Designing a minibinder for the glycine cleavage system H protein

The target is the glycine cleavage system H protein from Planctomycetota, a small carrier protein that shuttles reaction intermediates between enzymes.

Target sequence: MNPEDLKYSKTHEWVQVKGKQARIGITAHAISELGDLTFLELSAEEGEVINQGDSFGEVESVKTTSELYSPISGKVIAVNEDLGDMLDELTDDPYETGWMIEVEIATPDEIEELLGNEAYEKHCQD

The site spans strand residues T38 to L42, E58, E60 and T65, loop residues including D36, E45 and D82, and a helix bearing G84, D85, L87 and D88.

The binder is an 87-residue helical minibinder, initially without a reliably predicted binding position.

Starting sequence: DAERILDEAEREAERILDRFLRMIPGLRSEEARRNAKEQFRKEMRPVHRKYLRELLAEGPRGLKEYIRRLVHIVMRIRKEYFRSLKQ

All structures and outcomes here are computed, with each effect judged by comparing predicted interfaces. Every trial alters the current lead, and residues belong to the binder unless assigned to the target.

Trial 1. What does E30->P/K64->R do to the starting design? Result: predicted affinity rises, making this the current lead. The binder now has a defined position, with R64 in helix 3 forming a salt bridge to target D36. P30, in helix 2, makes no lasting contact. Either substitution could be responsible.

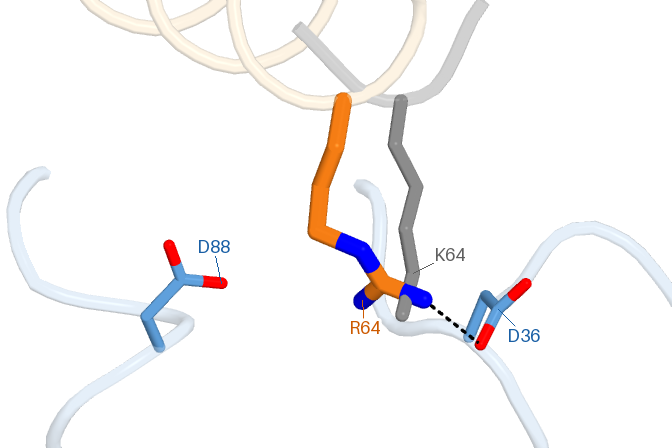
K64->R near target D36 and D88, with the old side chain gray, the new one orange and target residues blue. Here and below, any dashes link polar atoms that lie close in one sampled model; the description keeps to bonds found in a majority of the models.

Trial 2. What happens with R64->P? Result: predicted affinity falls sharply, and the model can no longer place the binder reliably. Proline cannot replace the salt bridge to target D36, and it may also distort helix 3.

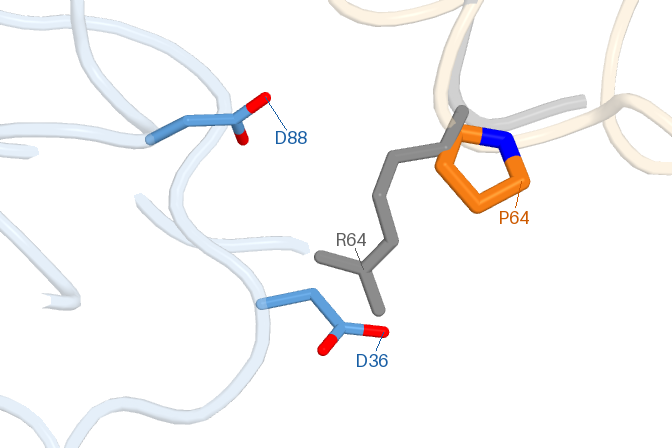
R64->P with target D36 and D88.

Trial 3. How does M75->Q fare in helix 3? Result: a large fall in predicted affinity, with no dependable docking. M75 rests against target G84 and D85. Glutamine is similar in length but polar, and apparently cannot take over that packing in this particular lead.

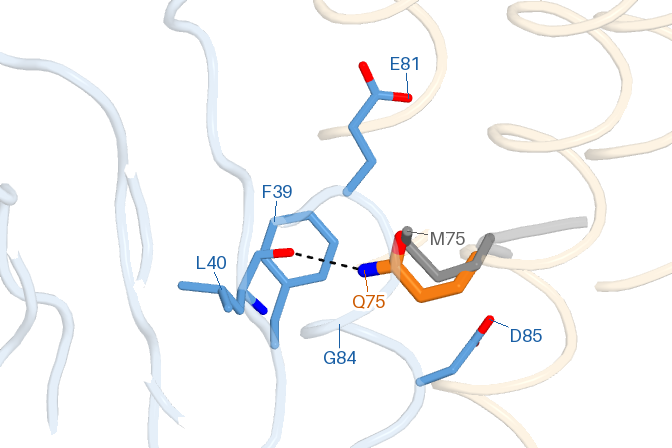
M75->Q with target F39, L40, G84 and D85.

Trial 4. What follows from R41->H in helix 2? Result: predicted affinity falls steeply and the binder's placement becomes uncertain. R41 lies against target E41 and S43 and pairs with the charge of that glutamate. Histidine, shorter and mostly neutral, probably supplies neither the reach nor the charge.

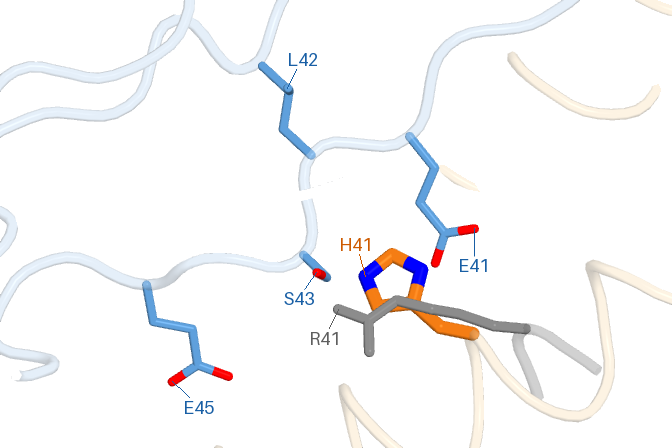
R41->H with target E41, S43 and E45.

Trial 5. What about R49->E, also in helix 2? Result: predicted affinity falls a long way, leaving no clear binding position. R49 makes a salt bridge to target E60 and a hydrogen bond to target T65. Reversing the charge likely turns attraction into repulsion.

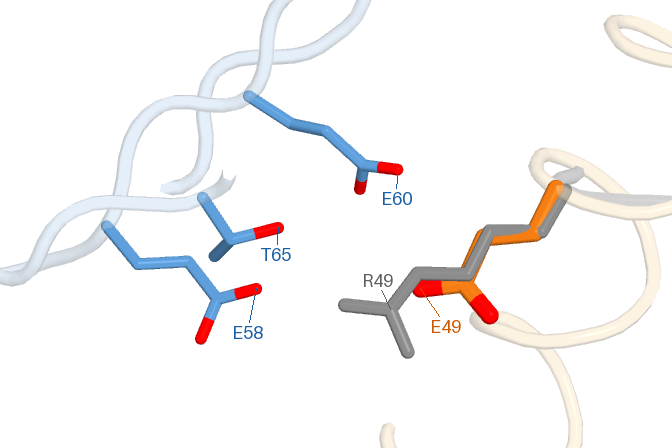
R49->E overlaid on the earlier design's pose, with target E58, E60 and T65.

Trial 6. What does V71->A do in helix 3? Result: predicted affinity rises, and the variant becomes the current lead. V71 packs against target L87, whereas A71 only grazes target T38, F39, G84 and D85. M75 gains packing on target F39, while R78 loses its salt bridge to target E41. The smaller side chain may let the helix settle more comfortably.

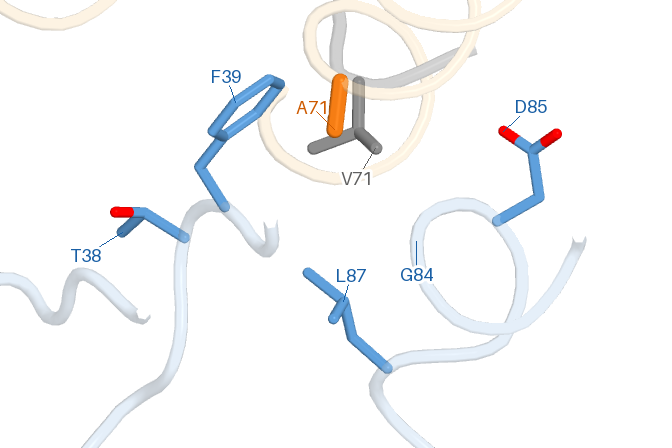
V71->A with target T38, F39, G84, D85 and L87.

Trial 7. How does R41->K/R64->A fare? Result: predicted affinity falls heavily, and no reliable complex emerges. In the current lead, R41 pairs with target E41 and R64 with target D88. Lysine keeps the charge but shortens the reach, and alanine removes both. Their shares of the loss cannot be separated.

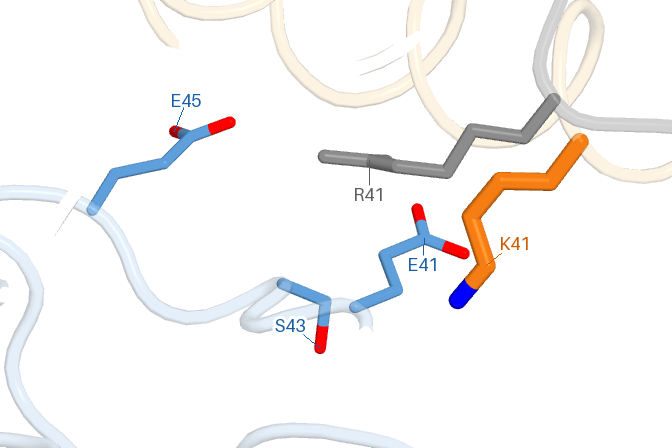
R41->K with target E41, S43 and E45.

Trial 8. What is the effect of H72->R in helix 3? Result: predicted affinity falls. H72 hydrogen-bonds to target D85, which arginine merely brushes. R78 regains its salt bridge to target E41, but that is not enough. Here, a well-placed hydrogen bond seems worth more than extra positive charge.

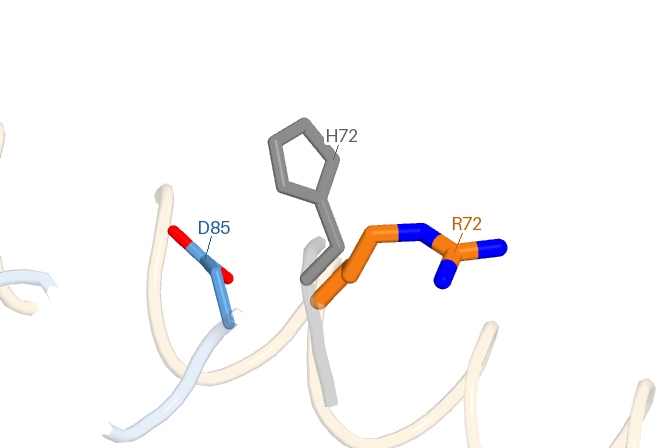
H72->R with target D85.

Trial 9. What happens with R41->A/R49->Y? Result: another large fall in predicted affinity, with the docking unresolved. R41 pairs with target E41, and R49 with target E58 and E60. Both replacements are neutral, so helix 2 probably loses much of its hold on these acids.

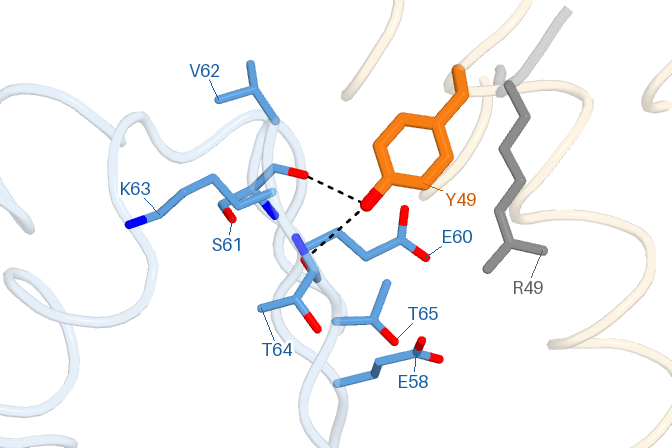
R49->Y with target E58 and E60 to T65.

Trial 10. How does I67->M behave in helix 3? Result: predicted affinity falls sharply, and the binder has no settled position. I67 packs against target T38. Methionine is also hydrophobic, though unbranched and more flexible, and the contacts do not explain so large a loss.

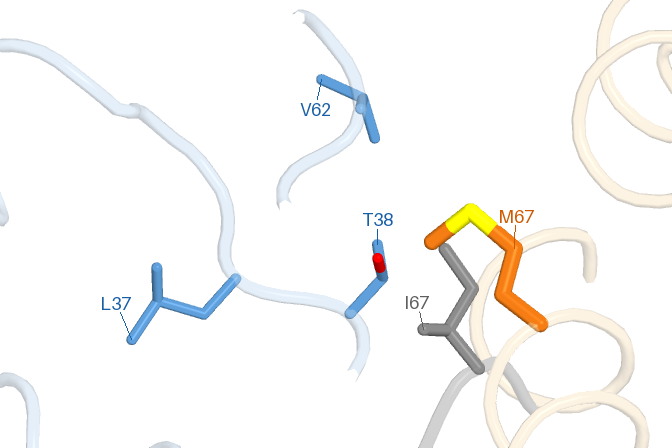
I67->M with target L37, T38 and V62.

Trial 11. What does R45->V do in helix 2? Result: predicted affinity falls steeply, with no convincing placement. R45 forms a salt bridge to target E41. Valine is short, uncharged and less suited to helices, any of which could contribute.

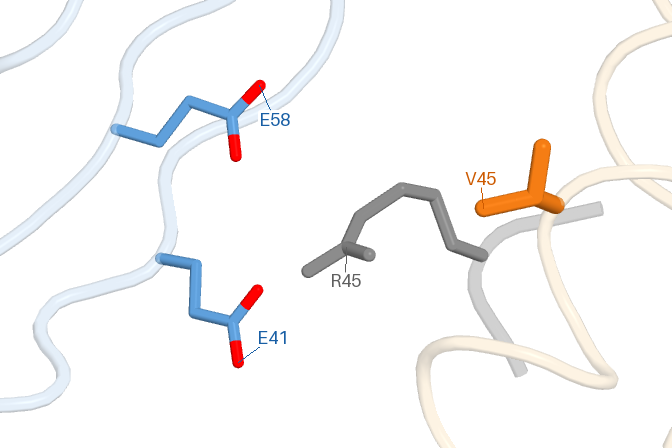
R45->V overlaid on the earlier design's pose, with target E41 and E58.

Trial 12. What comes of R41->K/R49->K? Result: predicted affinity falls far, and the binding position is again uncertain. The arginines pair with target E41, E58 and E60. Since lysine preserves the charge, at least one position seems to need arginine's longer reach or its broad hydrogen-bonding tip.

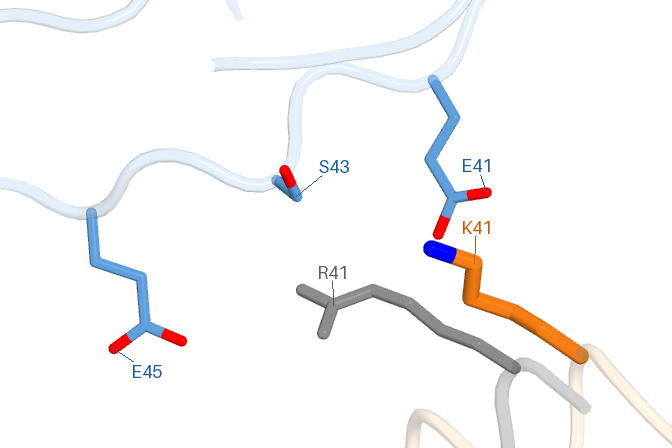
R41->K overlaid on the earlier design's pose, with target E41, S43 and E45.

Trial 13. How does H72->R/K79->R fare in helix 3? Result: predicted affinity holds about level, so the current lead stays. Position 72 again loses its hydrogen bond to target D85, and R78 regains target E41. K79 bridges target D82 and D85, while R79 keeps only D85. Comparison with trial 8 suggests that R79 offsets the cost of R72, though the contacts do not show how.

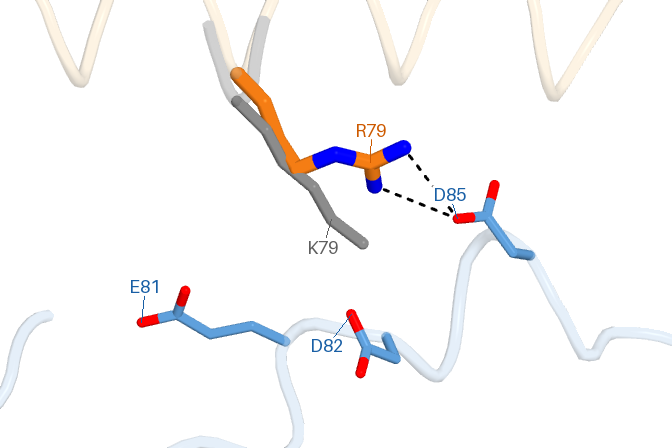
K79->R with target E81, D82 and D85.

Trial 14. What happens with I67->M/M75->Q? Result: predicted affinity rises greatly, giving a new current lead. Q75 retains methionine's packing on target F39 and G84, adds target D85, and hydrogen-bonds to the backbone of target L40. M67 only skims target T38 and V62, where I67 packs on T38, and R78 recovers its salt bridge to target E41.

Each substitution alone lowers predicted affinity in an earlier trial, so context matters. The backbone hydrogen bond is a plausible source of the gain, perhaps enabled by A71, M67 or both. However, Q75 is never tested with A71 in the absence of M67, so neither substitution gets sole credit.

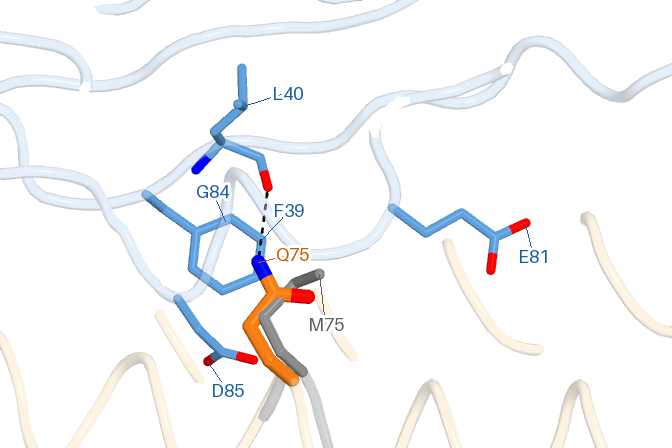
M75->Q with target F39, L40, G84 and D85.

Trial 15. What does L21->R/M44->G do, in helices 1 and 2? Result: predicted affinity is essentially unchanged, and the current lead stands. Neither position touches the target consistently, before or after. K37 loses its packing on target E45 and R78 its salt bridge to target E41, suggesting that these contacts are dispensable.

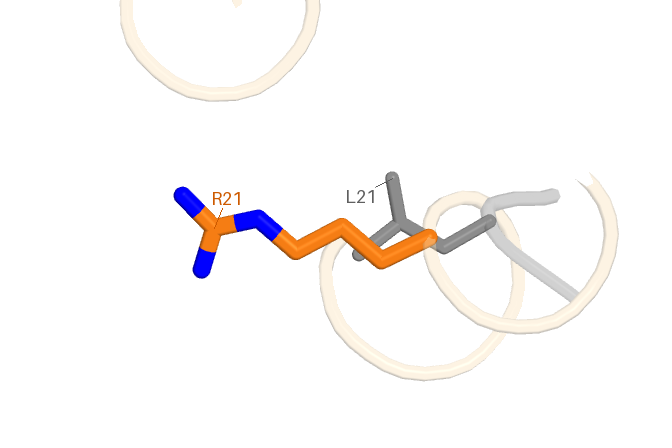
L21->R, with no target residue close enough to draw.

Trial 16. How does H72->R/K79->R fare on this lead? Result: no appreciable change in predicted affinity, so the pair is not kept. R72 still packs on target D85 but lacks histidine's hydrogen bond. R79 pairs with target D85 and gives up D82, and Q75 stops packing on target D85. As in trial 13, the substitutions may offset each other.

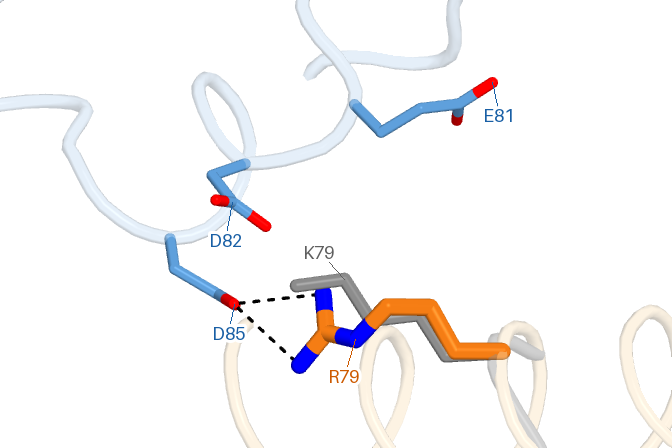
K79->R with target E81, D82 and D85.

Trial 17. What is the effect of L63->K in helix 3? Result: predicted affinity falls sharply, and the model cannot dock the binder with confidence. L63 has no persistent target contact, so the interface offers no direct explanation. Leucine may support the binder's own hydrophobic core, where a charge would be costly.

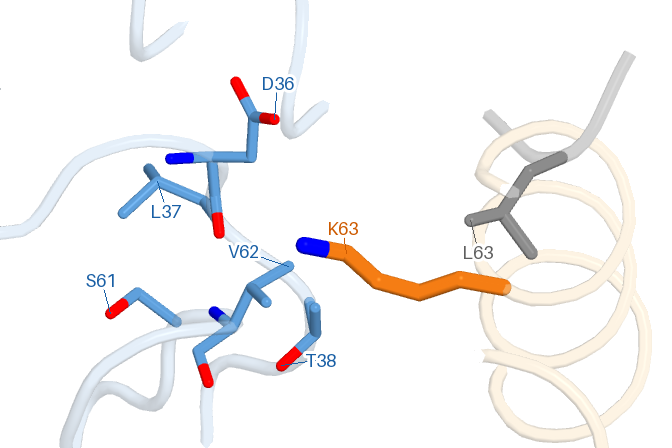
L63->K overlaid on the earlier design's pose, with target D36, L37, T38, S61 and V62.

The best design overall comes from trial 14 and carries E30->P/K64->R/I67->M/V71->A/M75->Q. Its predicted affinity is far above that of the start, and its interface is modelled with confidence.

Final sequence: DAERILDEAEREAERILDRFLRMIPGLRSPEARRNAKEQFRKEMRPVHRKYLRELLAEGPRGLREYMRRLAHIVQRIRKEYFRSLKQ

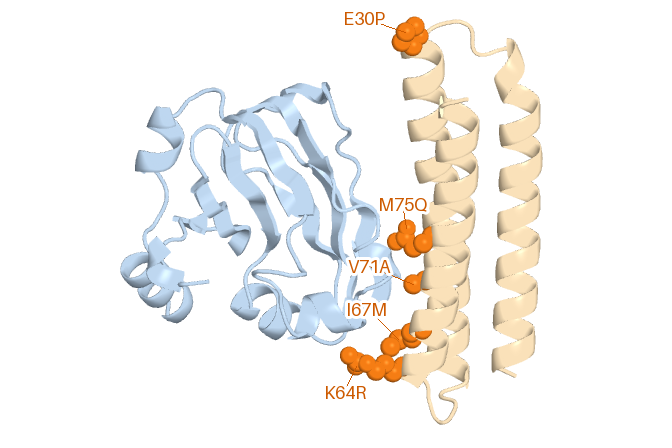
The final complex, with the target pale blue, the binder pale orange and side chains that differ from the start as orange spheres.

The predictions favor a binder that meets this target's acids with long, positive side chains. On helix 2, R41 pairs with target E41 and E45, R45 with target E41 and E58, and R49 with target E58 and E60. On helix 3, R64 pairs with target D36 and D88, R68 with target D88, and K79 with target D82 and D85.

Between these charges, the model favors close packing and well-placed hydrogen bonds. H48, L52 and V74 cover target T38 and F39. R68, H48 and Q75 bond to the backbone of target L37, T38 and L40, respectively, and H72 bonds to target D85. A small residue suits position 71, and glutamine at 75 is favored in the company of A71 and M67.

The predictions argue against shortening, neutralizing or reversing the arginines at 41, 45 and 49, and against proline at 64, lysine at 63, or either M67 or R72 introduced alone.